# Substitutions in a minibinder designed against beta-tubulin

The target is the tubulin beta chain from Lophotrochozoa.

Target sequence: MREIVHIQAGQCGNQIGSKFWEVISDEHGIDPVGMYHGEKDVQLERINVYFSEACGGKYVPRAVLLDLEPGTMDSIRSGAFGKLFRPDNFVFGQSGAGNNWAKGHYTEGAELVETVMDVIRRECETCDCLQGFQLAHSLGGGTGSGMGTLLIGKIREEYPDRIMNTFSVMPSPKTAYIMLNTVTSHWHGNNDVLCAIV

Starting binder: EESLLMRAYEIADSGDEDRIEELKEGAKKVREEKREKLREILAEQERAEEEADDGDEDYVNEELLKKGIAVFTVILYRQMIIDILEAAQQ

Here is the predicted structure of the unmutated complex.
């Protein structure tokens, strides 16, 4: 049991994901351009849980970054850790979904979903023993909620025996909260969904 | 100073069930504490949005957003620790 594929969707999901990778790369001794400068053997022994090895001895996050508009992707690429991510794993549209779940799920997201699934399959194919997936997104926007739920369905259909962890922010007019869902399949037996609802 | 992630990997590899359970319990406790803190931050953000009372329905307090992202990242990190340790028990 080993590799995790991380997916971050929409503005909120990508902000969370960027901070996550900042932390994880530091823990593994990986600098912002993917070079290892750590001191502990375990940092490299377990690197393949979250990173793939690329040309030139670089370690690249096993991360898929998506949005239905380019702005968030441009911000990440221009940021301190923009060179850490695999360029082919940035998948984005142009028109956005605004706050429209249906655009994220049925129209704009549906046009992009196969491209996202192709990237996910490529990442899964490089895994020795895929453990599962984690998705960071919000439930209040069009991309994160609409396309996020579409992706969850597609991933569960194609990888029904793998873990699916979702880390969801719900920016409702009343109260926003994070919902942690763990979808456990054959790998961990019959398990409950872990929900971190506020 | 020690990386909790690296320690989780080492404890998972050890097969020491008592240490695995101890680390899992600690991670779950922090996760729940941070869930409560995140709930407070998001409630404060909602109040700030209501008090803005302008045409901008997407008002965001940048400082609260940064705090929320930081706290949420800790939650994600601790769930990762739990998952690593649970896999070792299979």
């Amino acid at each position: 049991m080993r590799e995790i594929v991380h997916i971050q969707a929409g503005q909120c999901g990508n902000q969370i994901g960027s901070k996550f990778w900042e932390v994880i790369s530091d823990e593994h001794g990986i600098d912002p351009v993917g070079m290892y400068h750590g001191e502990k053997d375990v940092q490299l022994e377990r690197i393949n849980v979250y990173f793939s090895e690329a040309c030139g001895g670089k370690y690249v996050p096993r991360a898929v970054l998506l949005d239905l508009e380019p702005g968030t992707m441009d911000s990440i690429r221009s940021g301190a850790f923009g060179k850490l991510f695999r360029p082919d794993n940035f998948v984005f549209g142009q028109s956005g979904a605004g706050n429209n779940w249906a655009k994220g799920h049925y129209t704009e997201g549906a046009e992009l979903v196969e491209t996202v699934m192709d990237v996910i399959r490529r990442e899964c194919e490089t895994c020795d023993c895929l453990q599962g997936f984690q998705l960071a997104h919000s439930l209040g926007g069009g991309t994160g909620s609409g396309m996020g739920t579409l992706l969850i369905g597609k991933i569960r259909e194609e990888y029904p025996d793998r873990i699916m962890n979702t880390f969801s922010v719900m920016p409702s007019p009343k109260t926003a909260y994070i919902m942690l869902n763990t979808v456990t399949s054959h790998w961990h037996g019959n398990n409950d969904v872990l929900c971190a609802i506020v | 100073e020690e990386s909790l992630l690296m320690r989780a990997y080492e404890i998972a590899d050890s097969g020491d069930e008592d240490r695995i359970e101890e680390l899992k319990e600690g991670a779950k406790k922090v996760r729940e504490e941070k869930r409560e803190k995140l709930r407070e931050i998001l409630a404060e953000q909602e109040r700030a949005e209501e008090e803005a009372d302008d045409g901008d329905e997407d008002y965001v307090n940048e400082e609260l957003l940064k705090k929320g992202i930081a706290v949420f990242t800790v939650i994600l990190y601790r769930q990762m620790i739990i998952d690593i340790l649970e896999a070792a028990q299979q």

Every structure and effect described here comes from computational prediction, and none has been measured.

## Step 1: L76N

L76, in the binder's third helix, lies against the target's F20 and F167. With asparagine there, the binder is predicted to underperform the starting design, which remains the current lead. N76 still reaches F167 but loses F20. A polar amide is probably a poor replacement for leucine between aromatic rings.

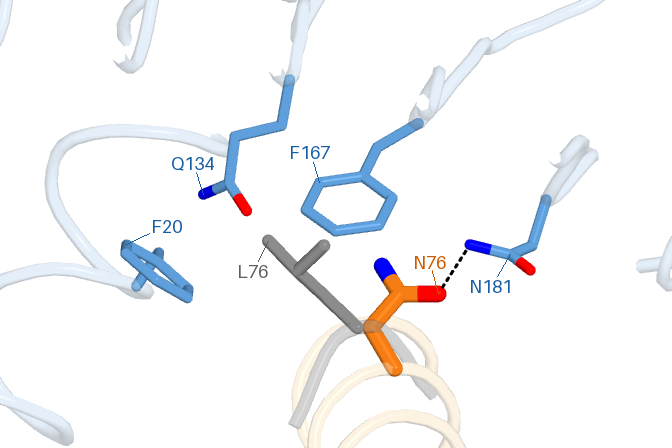
L76N near the target's F20, Q134 and F167, with the old side chain gray, the new one orange and target residues blue. Each close-up shows one of several predicted models, with close polar atoms joined by dashes; the text goes by what most predictions agree on, which may be fewer bonds.

## Step 2: E49R

The binder's E49, in helix 2, has no lasting contact with the target. According to the prediction, E49R makes the binder no better or worse at holding on, and it is not kept. The binder repositions, but arginine finds no steady partner either, which may be why reversing the charge matters so little.

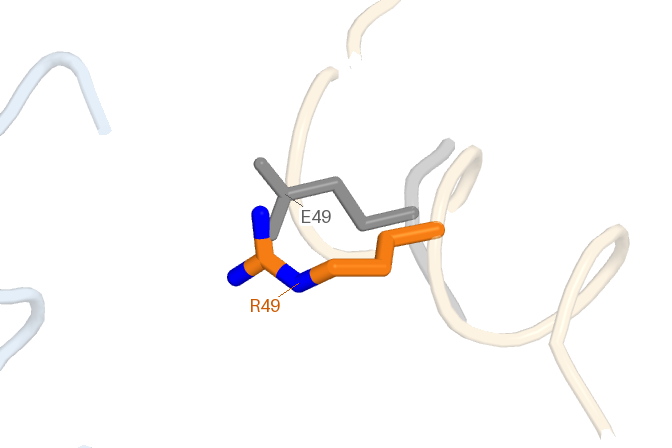
E49R, with no target residue near enough to draw.

## Step 3: L65Y/I75G/A87H

All three sites are in binder helix 3. L65 grazes the target's Q15, I75 has no steady partner, and A87 brushes the target's Q131 and H188. With these substitutions, the modelled hold is essentially unchanged, and the current lead stays.

Y65 hydrogen-bonds to target Q15, G75 skims L180, and H87 meets the target's R2. As the binder resettles, its F72 gains target M179, while its I69 leaves Q15 and K19 and its Y9 leaves V49. The gains and losses may simply cancel.

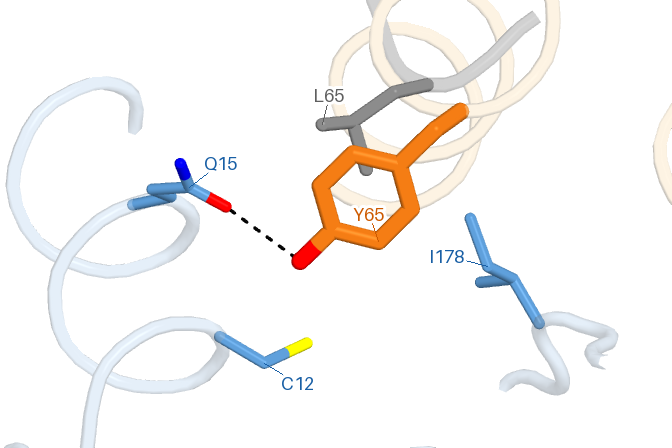
L65Y beside the target's C12, Q15 and I178.

## Step 4: I69G/L76N

In binder helix 3, I69 rests on the target's Q15 and K19, and L76 on F20 and F167. For this variant, predicted binding deteriorates, so it is dropped.

G69 makes no steady contact, and N76 again keeps only F167. The binder moves, forming some contacts elsewhere, but its F72, T73 and Y77 lose the target's V169, K19 and I24, respectively. Glycine removes a packing surface and tends to destabilize helices, though L76N alone could account for the decline.

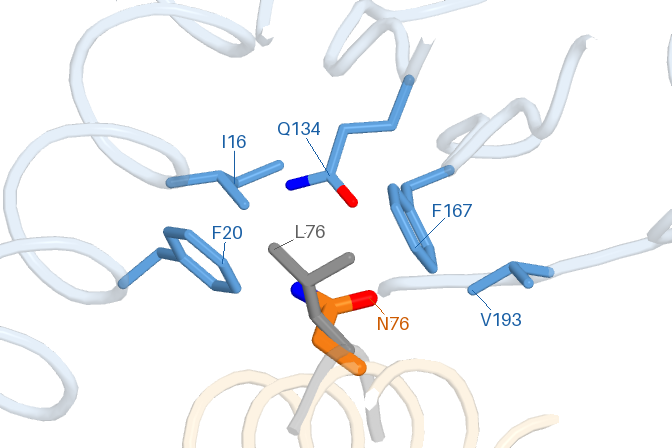
L76N with the target's I16, F20, Q134 and F167.

## Step 5: D13R/L76F/Q79V

D13, in binder helix 1, forms a salt bridge with the target's R46. In helix 3, L76 touches target F20 and F167, and Q79 also leans on F167. Predicted binding goes down relative to the current lead, and the set is discarded.

The variant cannot be placed reliably on the target, so there are no new contacts to read. Arginine facing R46 could turn attraction into repulsion, and phenylalanine could crowd the aromatic patch, but neither is tested alone.

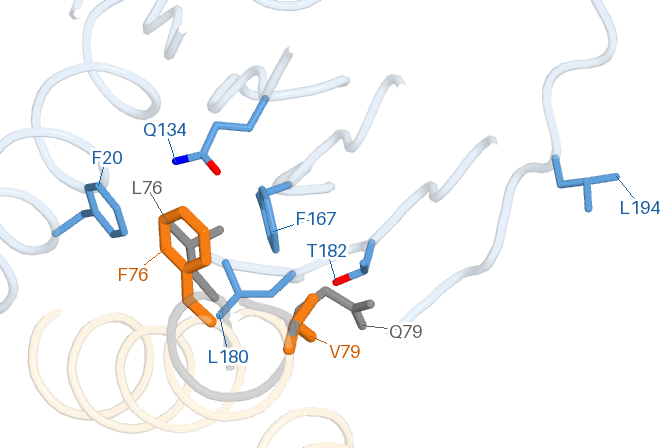
L76F and Q79V near the target's F20, Q134, F167 and L180.

## Step 6: A12P

The binder's A12 sits in helix 1 without a regular target partner. The computed effect of proline here is strongly unfavorable, and alanine stays. No trustworthy binding arrangement emerges. Proline lacks the backbone NH that a helix needs, so it probably distorts the segment presenting the binder's Y9 and D13.

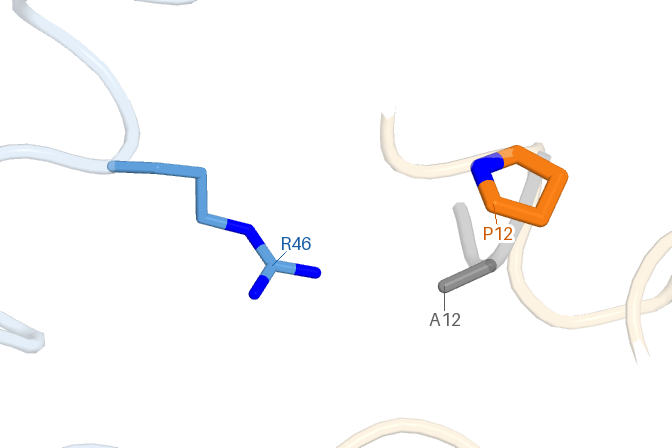
A12P laid onto the earlier design's pose, beside the target's R46.

## Step 7: Y9H

Y9, in binder helix 1, lies against the target's H28, V42, R46 and V49. The histidine variant is predicted to outperform the current lead and takes its place.

H9 keeps V42 and R46, gives up V49 and hydrogen-bonds to H28, a bond the tyrosine was not making. The binder also reseats: its L5, A12 and I75 reach target H28, R46 and F167, respectively, while a few contacts lapse, including the bond from its D83 to target N165. Either the new hydrogen bond or the new seating could explain the gain.

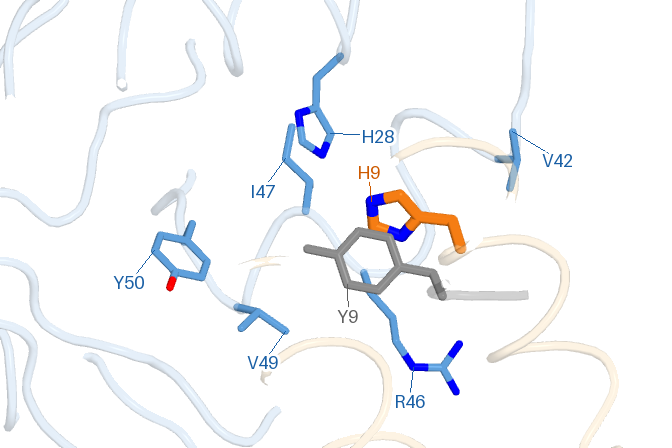
Y9H among the target's H28, V42, R46 and V49.

## Step 8: H9Y/E49R/D83N

The binder's H9 bonds to target H28 and touches V42 and R46, while its E49 grazes S172. Its D83, in helix 3, contacts the target's I4 and hydrogen-bonds to Y50. According to the prediction, these substitutions make the binder better at holding the target, and all three are carried forward.

In the adjusted complex, the restored Y9 both bonds to H28 and recovers V49. R49 has no steady contact. N83 hydrogen-bonds to target N165 and, through its backbone, to Q131. Since position 9 is back to its original residue and E49R was neutral alone, D83N is a plausible contributor, though it is never isolated. A neutral amide can donate as well as accept hydrogen bonds and costs less to bury than a carboxylate.

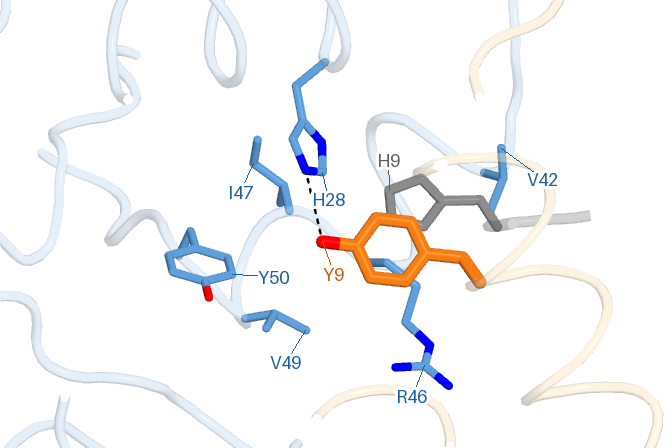
H9Y beside the target's H28, V42, R46 and V49.

## Step 9: F72Y

F72, in binder helix 3, nestles against the target's I16, F167, S168 and V169. With F72Y, the predicted hold loosens, and the current lead is retained.

Y72 keeps most of that packing, adds I178 and hydrogen-bonds to the backbone of F167 and S168. The contacts therefore do not explain the loss, and they show that extra hydrogen bonds need not make a better design.

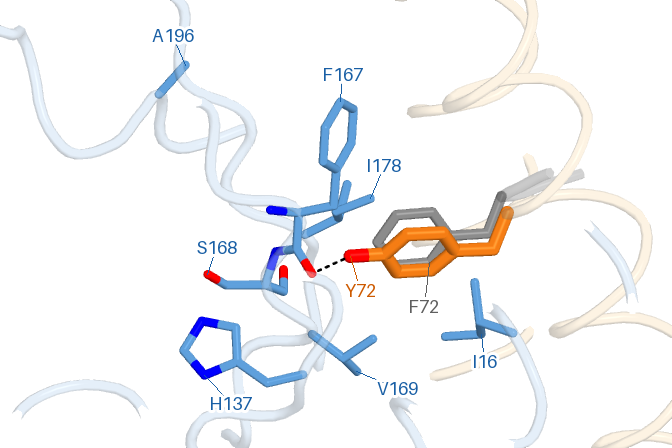
F72Y among the target's I16, F167, S168, V169 and I178.

## Step 10: Q79H

The binder's Q79 lies against the target's F167 and L180. For the Q79H variant, predicted binding deteriorates sharply, so glutamine stays.

H79 keeps F167 and hydrogen-bonds to target N165. Meanwhile the binder's N83 loses its bonds to N165 and Q131, and its Y9 loses the bond to H28. The rigid ring may compete with N83 for N165, disrupting more than it adds.

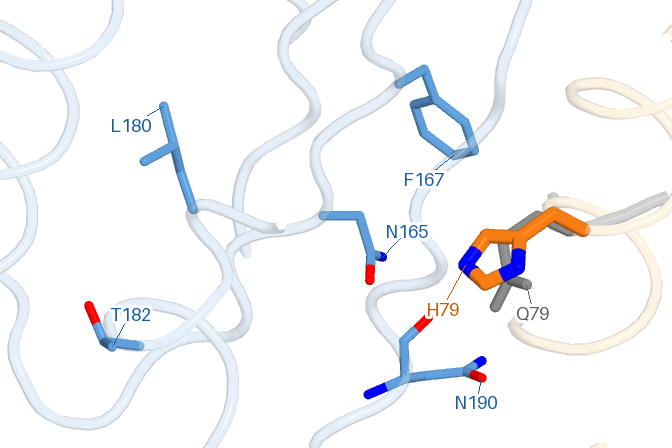
Q79H near the target's N165, F167 and L180.

## Step 11: L76N

In the current lead, binder L76 still spans the target's F20 and F167. Predicted binding falls steeply with L76N on this background, and it is rejected. Asparagine once more retains F167 and loses F20. The same loss in different backgrounds suggests that this site needs a nonpolar side chain able to reach both rings.

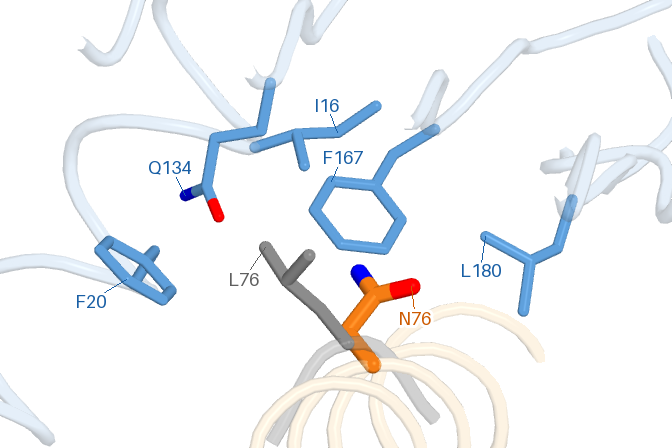
L76N with the target's I16, F20, Q134 and F167.

## Step 12: M80S

M80, in binder helix 3, extends toward the target's F20, I24 and Y50. The computed effect of serine here is favorable, and this variant becomes the current lead.

S80 trades that packing for a hydrogen bond to Y50, and the neighboring binder residue Q79 gains contact with target N165. Methionine may have been too bulky for the helix to settle comfortably. This step alone cannot separate the smaller size from the new bond.

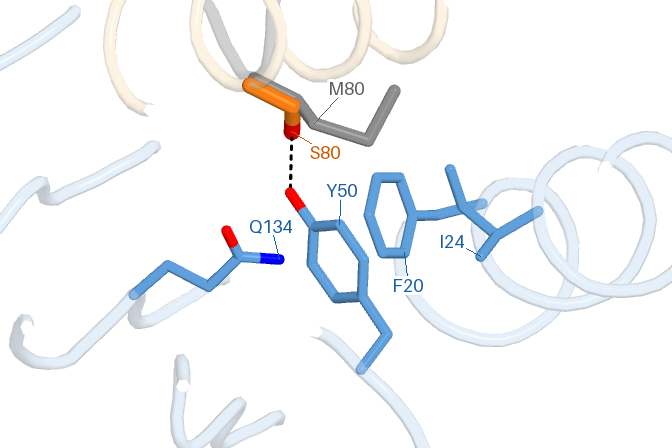
M80S facing the target's F20, I24 and Y50.

## Step 13: A12I

The binder's A12 now just brushes the target's R46. The isoleucine variant is predicted to underperform the current lead and is set aside.

I12 makes no more of R46 than alanine did. The binder's I84 gains target V49 and Y50, but its Y9 loses the bond to H28 and its Q79 leaves N165. A beta-branched side chain, less suited to a helix than alanine, may subtly disturb how the helices sit.

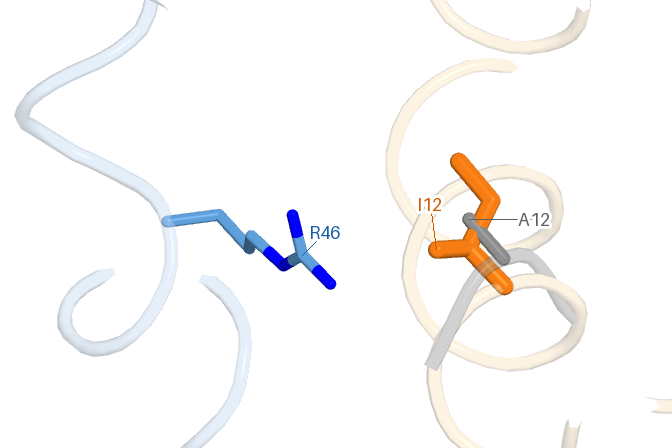
A12I beside the target's R46.

## Step 14: L38E/A87I

L38, in binder helix 2, rests on the target's L194, and A87 grazes target Q131. According to the prediction, the pair makes the binder much worse at holding the target, and neither is kept.

E38 contacts target I178 and bonds to the backbone of I178 and M179, while I87 meets the target's R2 and Q131. The binder's N83 loses its bond to Q131, and its Q79 loses N165. A charge in nonpolar surroundings could be responsible, as could crowding near Q131.

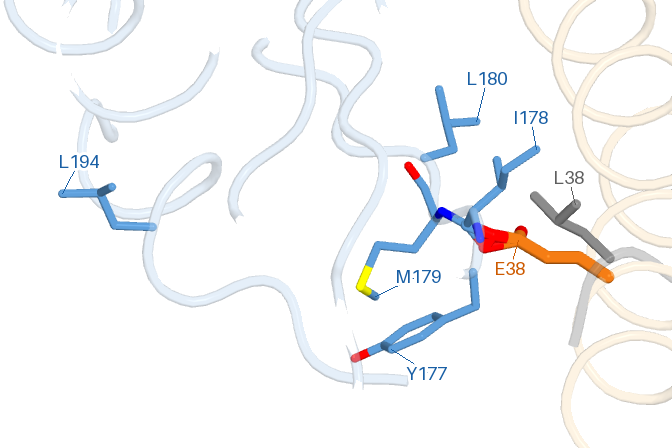
L38E near the target's I178, M179 and L194.

## Step 15: S80A

The binder's S80 hydrogen-bonds to the target's Y50. With S80A, the modelled hold is about the same, so serine remains.

A80 only skims Y50, and binder L76 picks up target I16. Because removing the hydroxyl costs so little, the advantage over methionine probably comes mainly from small size.

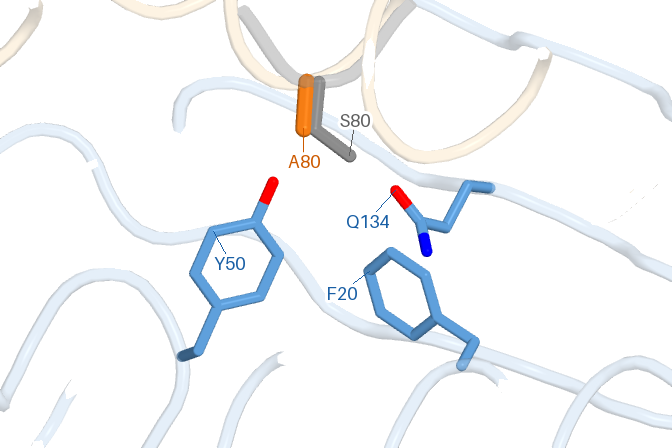
S80A near the target's F20, Y50 and Q134.

## Step 16: Y9L

The binder's Y9 bonds to target H28 and lies against H28, V42, R46 and V49. For the leucine variant, predicted binding deteriorates, and tyrosine is retained.

L9 keeps most of the packing but misses V49 and cannot hydrogen-bond through its side chain. The binder slides, making some new contacts, but its M6 leaves target E27 and H28 and its D13 loses the salt bridge to R46. A polar ring, whether tyrosine or histidine, seems better able to hold helix 1 in place.

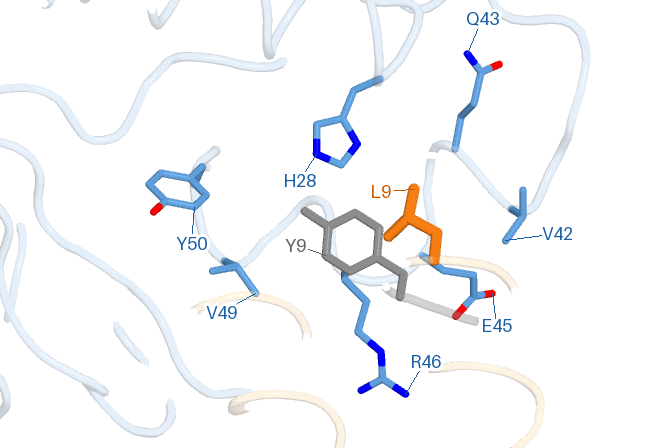
Y9L among the target's H28, V42, R46 and V49.

## Step 17: E2Y/F72E

E2, in the binder's N-terminal loop, grazes the target's K40, and F72 lies against target I16 and F167. Predicted binding goes up relative to the current lead, and both substitutions are kept.

Y2 settles on target V23. E72 keeps I16 and F167, reaches S168 and V169, and bonds to the S168 backbone. As the binder adjusts, its L5 meets target I24, and its S3 and L5 form backbone hydrogen bonds to E27, replacing the earlier S3 bond.

The gain may come from the better-seated N-terminus or from glutamate's fit, and neither substitution is tested alone. Y72 also bonded to S168 and fared worse, so that bond is unlikely to be the whole explanation.

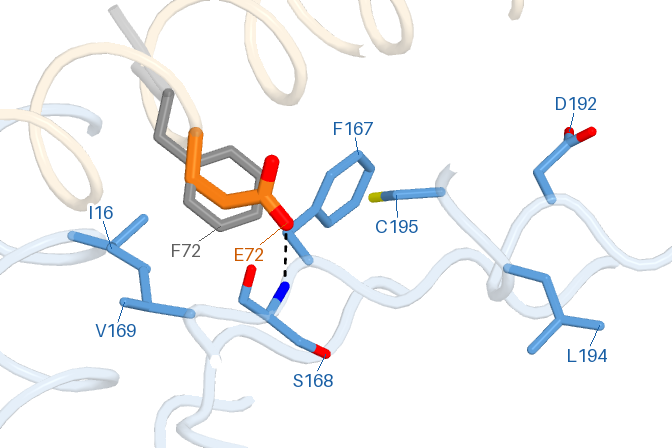
F72E among the target's I16, F167, S168 and V169.

## What this target wants from a binder

The best design overall comes from step 17 and carries E2Y/E49R/F72E/M80S/D83N. Its interface is modelled with confidence, and it is predicted to bind far better than the starting binder.

Final binder: EYSLLMRAYEIADSGDEDRIEELKEGAKKVREEKREKLREILAEQERAREEADDGDEDYVNEELLKKGIAVETVILYRQSIINILEAAQQ

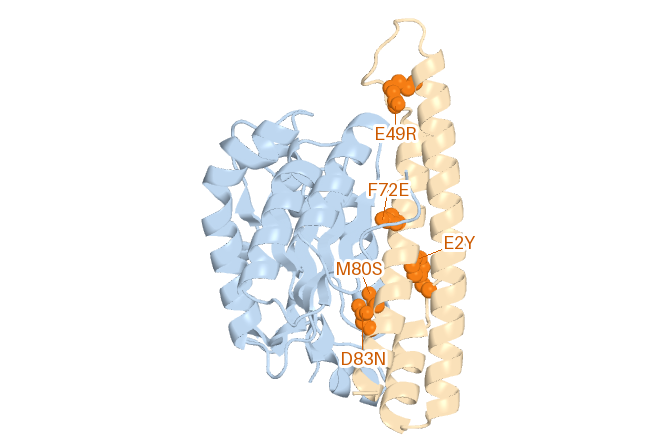
The final complex, with the target pale blue, the binder pale orange and side chains that differ from the start as orange spheres.

The predictions favor an interface carried mainly by binder helices 1 and 3. In helix 1, position 9 does best with a polar aromatic ring that can hydrogen-bond to target H28. Beside it, binder M6 covers target H28, V42 and Q43, D13 pairs with R46, and position 12 prefers alanine to either replacement tried. At the N-terminus, the best design has tyrosine on target V23 and backbone bonds to E27.

In helix 3, the clearest preference is for leucine at 76, against the target's F20 and F167. Position 80 favors a small residue, serine or alanine, facing target Y50. Glutamine at 79 and asparagine at 83 appear to suit the polar edge around target N165 and Q131. Binder Y77 bonds to target E27 in both the starting and final designs but is never varied. Glutamate at 72 is accommodated, with support only in combination with Y2, while arginine at 49 seems incidental.

The predictions disfavor asparagine at binder position 76, histidine at 79, tyrosine at 72, leucine at 9, and isoleucine or especially proline at 12. Several of these form new contacts, so a substitution is best judged by what it does to the whole interface.